# Nanobody edits against the ribonuclease P protein component

The target is the ribonuclease P protein component from Planctomycetia: MVDPTSHRFGREKRIRKRAEFDRVYQSNVYVADEVLVVRGCRGETTRLGLSVSRKVGNAVERNRWKRRIREVFRLAYDRLPQGLDLVVRPRKGATCDFDLIASSLPLLAQRIARHLERTDG

The starting binder is a nanobody, numbered sequentially along its chain: QVQLVESGGGLVQAGGSLRLACIASGRSISELSVAWFRQAPGKEREFVAAITDEGGNTYYGESVKGRFTISRDNAKNTVYLQMNRLKPEDTAVYFCAAVLGLGGGLQDRDEYNFWGQGTQVTVSS

Co-folded model of the target and the binder:
């Protein structure tokens, strides 16, 4: 039996549909550091889409990236700016390390929020 | 890890032209979004122009739009700023700045991690 709250978090906070990914890419707003590239657009709540390509490694490496990015997103959720659809991919050559991702994702999300506020003004 | 060196500054008469170069080392310029900022004595640093790492999209500050052109030469690992129809108000130290990937917000100096030491441009009347 799963925790009654865990599946509600995962489902409503994920970007799943092609059209939703396309909307994020159409914004042309992105930021990066040595660990991640994050693209963003406005949304109703803050949600996560993953873009982990074969360029980062084999299926095992790609699944590890996905798991760690999701876990960081869940743990940091209350500290993230709200109202963003975020598409996250690993930076070319980055090490898949939980602490590096945990330092990266919240800061990049805040930069996305700032840039979206400026482009609306 | 990334070093930027500016060149091409100097003294020029109003109406003249200069071309600044920003030469990168440590990383390919194709991986960087690059901008020029300038600072006149006693004034805040002002955004001049930027070119993105993806797509090579260019952006210009309002005061230089139509007169300045930013471009990239990946073979020389260099970003250029061509400055035409120079005015005395263009007198400043010009700084090259770079960051790993940036689309949107290119005018924000706080987005840039790597900075050159600057080159003086002086435009006389």
């Amino acid at each position: 039996m799963v925790d009654p709250t865990s599946h509600r978090f995962g489902r409503e906070k994920r970007i799943r549909k092609r059209a939703e990914f396309d909307r994020v890419y159409q914004s042309n707003v992105y930021v990066a550091d040595e660990v991640l590239v994050v693209r963003g657009c406005r949304g109703e709540t803050t949600r996560l889409g993953l873009s982990v390509s074969r360029k980062v490694g084999n299926a095992v490496e790609r699944n590890r990236w996905k798991r760690r990015i999701r876990e960081v997103f869940r743990l940091a959720y209350d500290r993230l700016p709200q109202g963003l659809d975020l598409v996250v991919r690993p930076r070319k050559g980055a090490t898949c390390d939980f602490d590096l991702i945990a330092s990266s994702l919240p800061l990049l999300a805040q930069r996305i929020a700032r840039h979206l506020e400026r482009t609306d003004g | 890890q990334v070093q930027l060196v500016e060149s091409g500054g100097g003294l020029v008469q109003a109406g003249g032209s200069l071309r600044l170069a920003c030469i990168a080392s440590g990383r390919s310029i194709s991986e960087l979004s690059v901008a020029w900022f300038r600072q006149a004595p006693g004034k805040e640093r002002e955004f001049v122009a930027a070119i993105t790492d993806e797509g090579g999209n260019t952006y210009y500050g309002e005061s230089v739009k139509g007169r300045f052109t930013i471009s990239r030469d990946n073979a020389k690992n260099t970003v250029y700023l061509q400055m035409n129809r120079l005015k005395p108000e263009d007198t400043a130290v010009y700084f090259c700045a770079a960051v790993l990937g940036l689309g949107g917000g290119l005018q924000d100096r706080d987005e840039y991690n790597f900075w050159g030491q600057g080159t003086q441009v002086t435009v006389s009347s």

All structures and outcomes here are computed predictions, and none has been tested by experiment.

Design 1. The edit is G to W at position 105, in the binder's CDR3 loop, where the glycine only grazes target H115. The result is a much poorer predicted binder than the starting design, which remains the incumbent, the best design so far. The model finds no reliable way to place this variant on the target, so there are no new contacts to read. Tryptophan may be too large for the space, or the loop may need a bend that glycine adopts more easily.

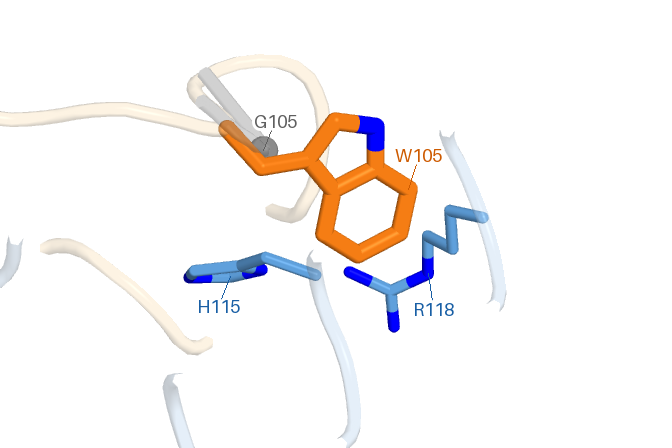
G to W at position 105, overlaid on the starting pose near target H115 and R118, with the old side chain gray, the new one orange and target residues blue. Each close-up shows one of several predicted models, with close polar atoms joined by dashes; the text counts only contacts that most of the models share.

Design 2. The edit is G to Y at position 103 of CDR3. This glycine's backbone forms a hydrogen bond with the backbone of Y30, on a strand of the target. The edit is predicted to weaken binding greatly, and the incumbent stays. Again the complex cannot be modelled with confidence. Backbone pairing brings two chains close together, and a large ring probably interferes with that approach.

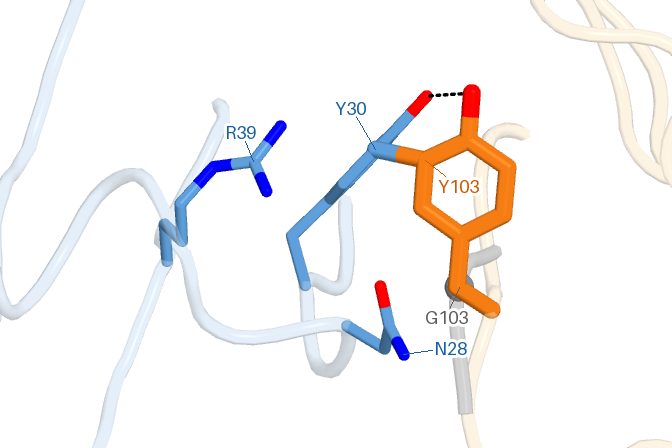
G to Y at position 103, with target N28, Y30 and R39.

Design 3. One step along the loop, the edit is G to Q at position 104, where the glycine makes only faint contact with target N28 and H115. This design comes out ahead in the prediction and becomes the incumbent. Q104 rests against target V29. Although glutamine has a polar tip, its methylene groups can cover a nonpolar neighbor, and the gain plausibly comes from filling space that glycine leaves empty.

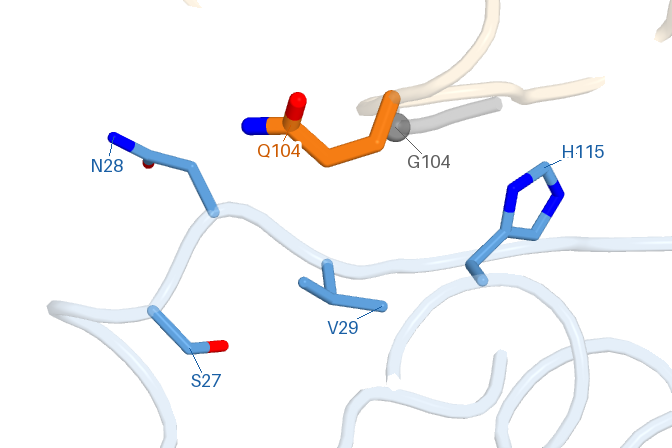
G to Q at position 104, with target S27, N28, V29 and H115.

Design 4. With Q104 in place, the edit is G to N at position 103, the glycine paired with the backbone of target Y30. It is predicted to impair binding and is not kept. N103 hydrogen bonds to the backbones of target N28 and Y30, bonds to the N28 side chain and lies against Y30, while binder Q104 gains contact with target H115. However, a backbone hydrogen bond between binder E54 and target Y30 disappears. The new bonds may not repay the disturbance to the fit around Y30.

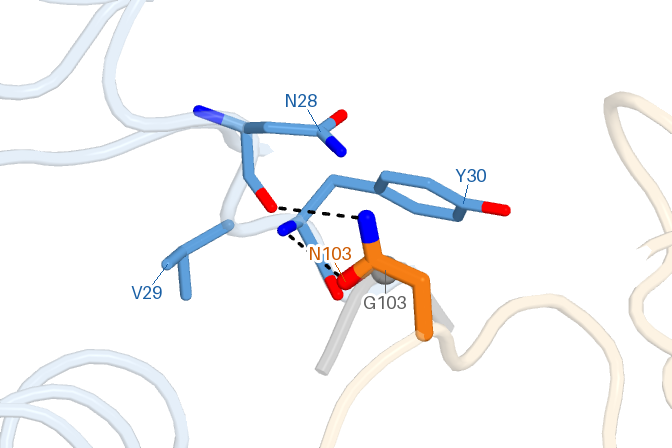
G to N at position 103, with target N28, V29 and Y30.

Design 5. The edit is G to L at position 101, a CDR3 glycine whose backbone hydrogen bonds to that of target A32. This design is expected to be a far weaker binder, so the incumbent holds. No dependable pose emerges. Binder G101 and G103 pair with the same target strand, and a branched side chain here probably crowds that pairing.

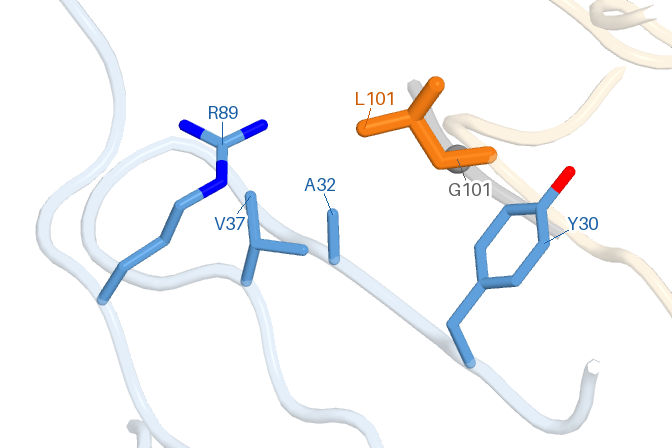
G to L at position 101, with target Y30, A32, V37 and R89.

Design 6. The edit is G to R at position 103, again replacing the backbone partner of target Y30. It comes out far behind in the prediction and is dropped, with no trustworthy placement on the target. Positive charge may be unwelcome on this arginine-rich surface. But neutral tyrosine and asparagine also lose here, so the simpler inference is that the position has little tolerance for a side chain.

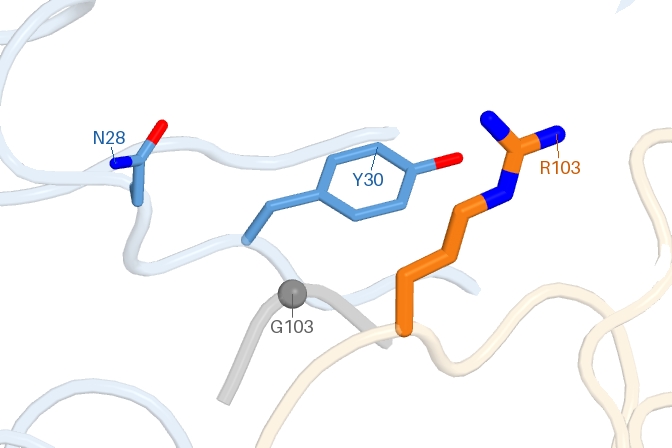
G to R at position 103, with target N28 and Y30.

Design 7. The edit is L to F at position 102, between the paired glycines of CDR3. The leucine lightly brushes target Y30, V31, R111 and H115. The edit is predicted to impair binding severely, and L102 stays. The model cannot settle on a complex. Light contacts need not mean spare room, and a rigid ring may fit poorly between the target's strand and the helix carrying R111 and H115.

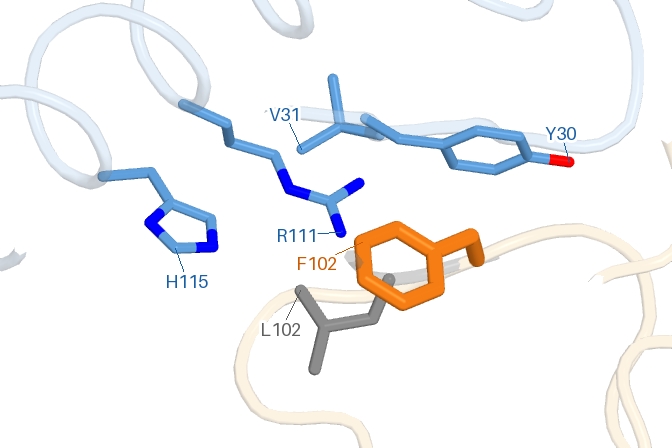
L to F at position 102, with target Y30, V31, R111 and H115.

Design 8. The edit is D to W at position 108 of CDR3, where the aspartate forms a salt bridge with R118 on that target helix. This is a better predicted binder, and it becomes the incumbent, carrying Q104 and W108. The salt bridge is gone, but the tryptophan lies against target H115 and R118, and binder Q104 gains a backbone hydrogen bond with H115. A broad aromatic ring suits the flat groups of histidine and arginine. Covering them may be worth more than a salt bridge that has to compete with water.

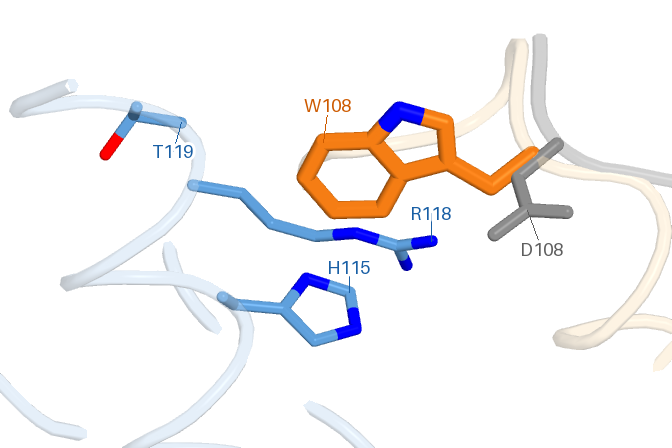
D to W at position 108, with target H115, R118 and T119.

Design 9. The edit is E to D at position 111 of the binder, also in CDR3. The glutamate forms salt bridges with target R111 and R114, and both hydrogen bonds to and rests against target H115. The edit is predicted to weaken binding and is set aside. D111 gives up those contacts and pairs with target R118 instead. The charge is the same and the side chain is one methylene shorter, which suggests that reach matters here.

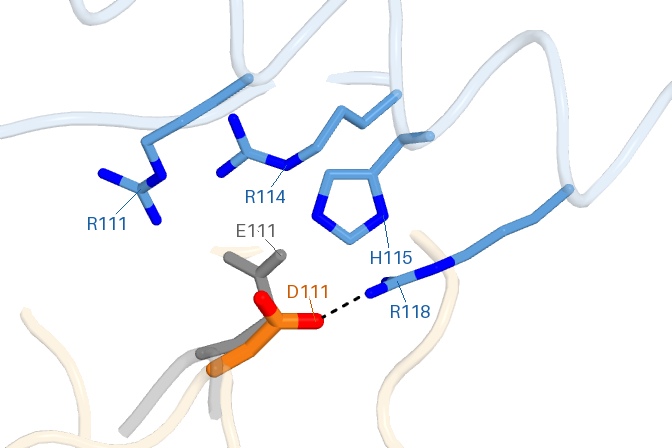
E to D at binder position 111, with target R111, R114, H115 and R118.

Design 10. The edit is Q to P at position 104. The glutamine sits against target V29 and shares a backbone hydrogen bond with H115. This design comes out behind in the prediction, so Q104 stays. Proline keeps both contacts and adds one with target N28, and binder L102 gains a backbone hydrogen bond with target Y30. Binder E54, though, loses its own backbone bond with Y30. Proline restricts the backbone and may shift the loop unfavorably, but the contacts alone do not settle the cause.

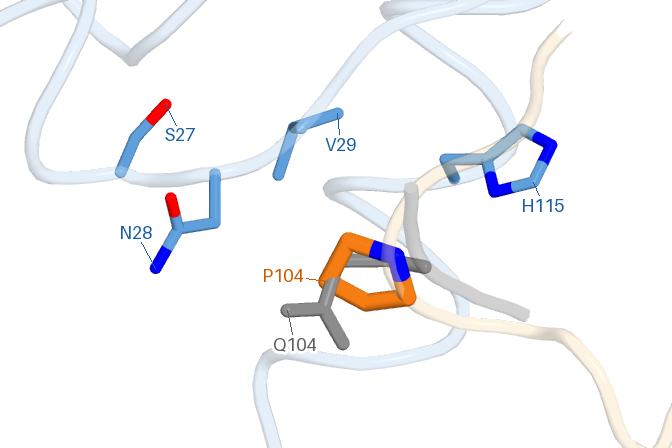
Q to P at position 104, with target S27, N28, V29 and H115.

Design 11. The edit is G to N at position 101, the backbone partner of target A32. It gives a poorer predicted binder, and the incumbent is unchanged. N101 preserves the pairing, touches target Y30, A32 and V37, and hydrogen bonds to R91. Meanwhile binder E54 loses its salt bridge with target R89, and binder L100 loses a backbone hydrogen bond with R91. Asparagine is tolerated better than leucine, but it seems to make room at its neighbors' expense.

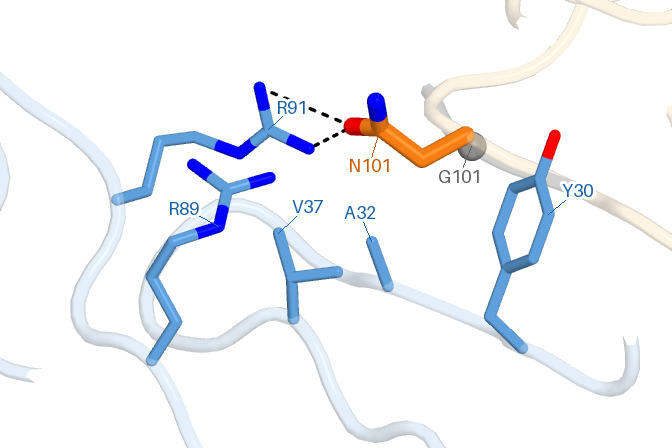
G to N at position 101, with target Y30, A32, V37, R89 and R91.

Design 12. The edit is E to L at binder position 111, replacing the glutamate that engages target R111, R114 and H115. This design is expected to be a much weaker binder and is not carried forward. Leucine still touches H115 but can form neither the salt bridges nor the hydrogen bond, and the backbone bond between binder E54 and target Y30 also goes. The loss is larger than with aspartate, suggesting that negative charge matters as well as length.

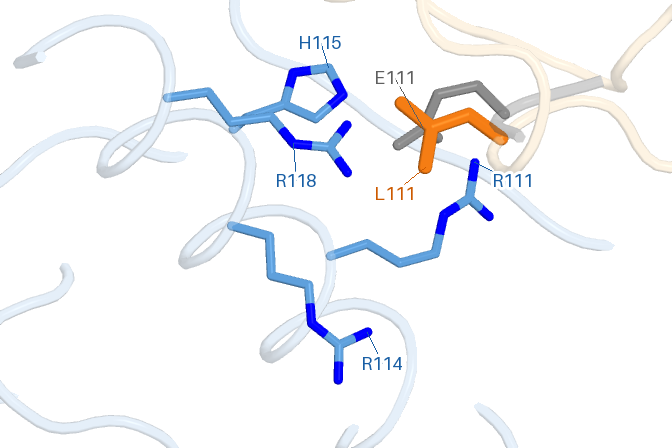
E to L at binder position 111, with target R111, R114, H115 and R118.

Design 13. The edit is L to M at position 102, where the leucine now makes slight contact with target Y30, V31 and H115. It is predicted to strengthen binding, and M102 joins Q104 and W108 in the incumbent. Methionine settles against H115, and the design gains even though binder L100 loses its backbone hydrogen bond with target R91. An unbranched, flexible side chain can probably follow a narrow space that leucine fills poorly and phenylalanine cannot fit.

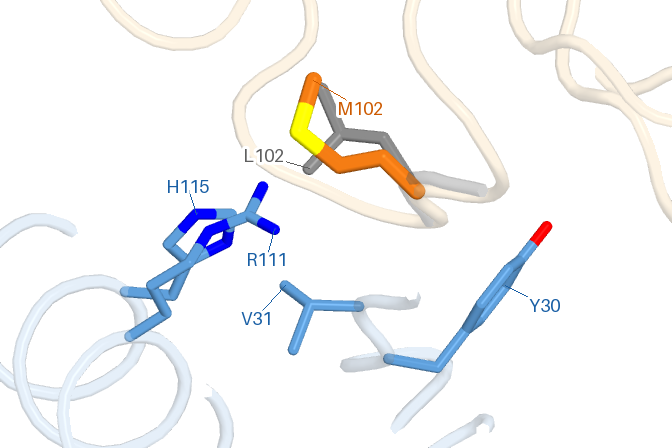
L to M at position 102, with target Y30, V31, R111 and H115.

Design 14. The edit is G to N at position 103, this time alongside M102 and W108. The glycine is still paired with the backbone of target Y30. The design falls far behind in the prediction, and G103 stays. Asparagine makes the same contacts with target N28 and Y30 as in design 4, while binder M102 gains contact with target V31 and binder Q104 with target T119. Binder E54 again loses its backbone bond with Y30. The contacts do not explain the larger penalty, but both attempts show that added contacts need not improve predicted binding.

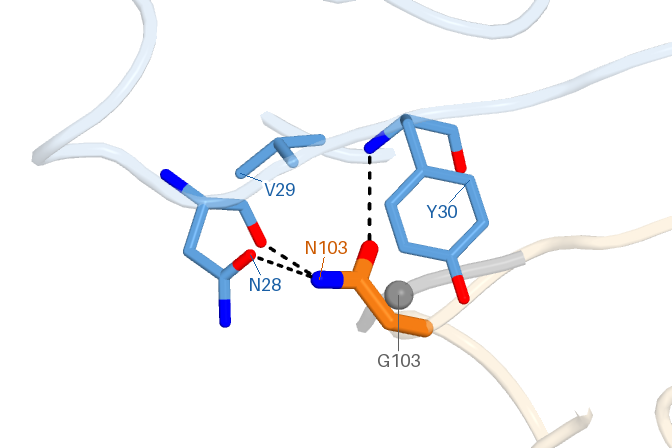
G to N at position 103 in the M102 background, with target N28, V29 and Y30.

Design 15. The edit is E to H at position 54, in the binder's CDR2. The glutamate lies against target Y30, shares a backbone hydrogen bond with it, and forms salt bridges with target R39 and R89. The edit is predicted to impair binding and is not kept. H54 retains only a glancing contact with Y30. Histidine has no negative charge to offer the arginines, which probably accounts for much of the loss.

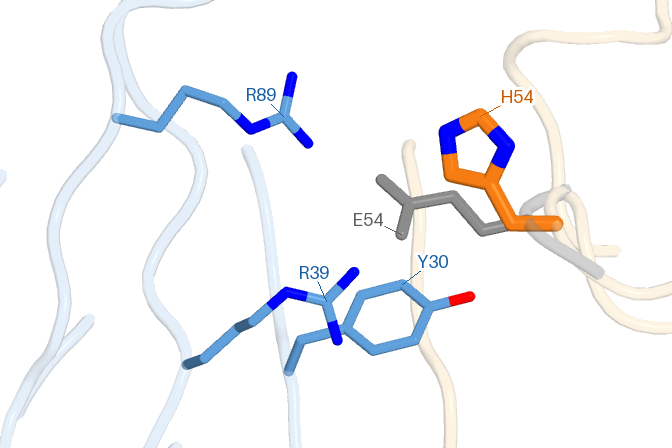
E to H at position 54, with target Y30, R39 and R89.

Design 16. The edit is E to W at binder position 111. In the incumbent, this glutamate forms salt bridges with target R111, R114 and R118, along with its hydrogen bond and packing with H115. The result is a far poorer predicted binder, and E111 stays. No convincing complex is found. Tryptophan helps at position 108, but here it removes an acid from among several arginines and probably adds bulk that does not fit.

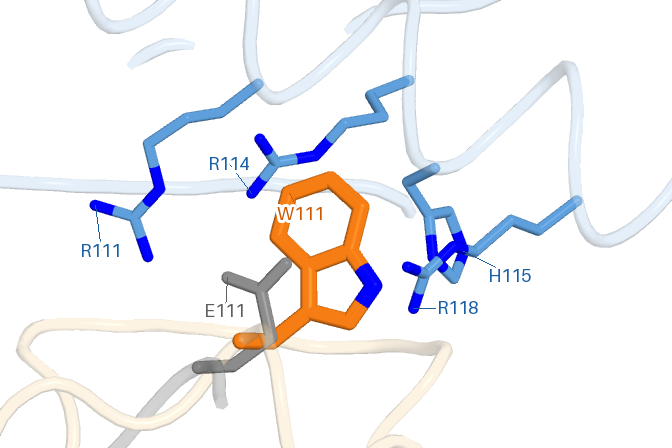
E to W at binder position 111, with target R111, R114, H115 and R118.

The best design overall is design 13, which carries G to Q at position 104, D to W at position 108 and L to M at position 102. It is a far better predicted binder than the start, and its interface is modelled with confidence.

Its sequence is: QVQLVESGGGLVQAGGSLRLACIASGRSISELSVAWFRQAPGKEREFVAAITDEGGNTYYGESVKGRFTISRDNAKNTVYLQMNRLKPEDTAVYFCAAVLGMGQGLQWRDEYNFWGQGTQVTVSS

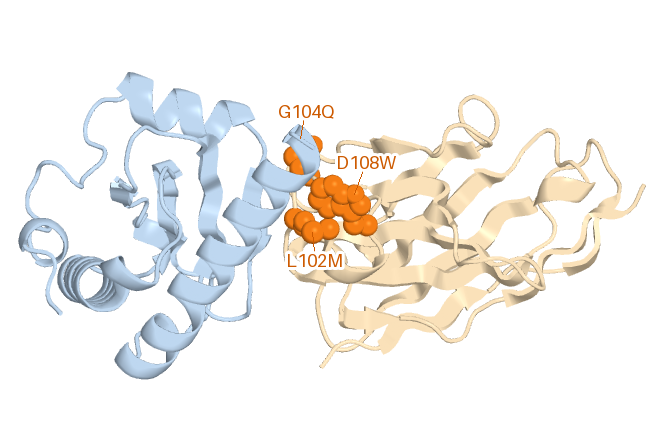
The final complex, with the target pale blue, the binder pale orange and the side chains that differ from the start as orange spheres.

Along the target's strand, the predictions favor close backbone pairing, with binder G101 facing A32 and binder G103 facing Y30. Every side chain tried at these positions lowers predicted binding, and glycine is also favored over tryptophan at position 105. Nearby, the target appears to reward well-fitted packing: flexible M102 against H115, Q104 against V29, and aromatic W108 over H115, R118 and T119.

Among the target's arginines, the predictions favor glutamate at binder position 111, reaching R111, R114 and R118, and at binder position 54, reaching R39 and R89. The final interface also pairs binder R27 with target E34, E31 with target R91 and D110 with target R118, while binder D53 meets target Y30 and binder L100 covers target D33, E34 and R91. No edit tests those binder positions. The predictions argue against removing either tested glutamate, shortening E111, placing a rigid ring at position 102 or proline at position 104, and adding contacts that disturb the fit around target Y30.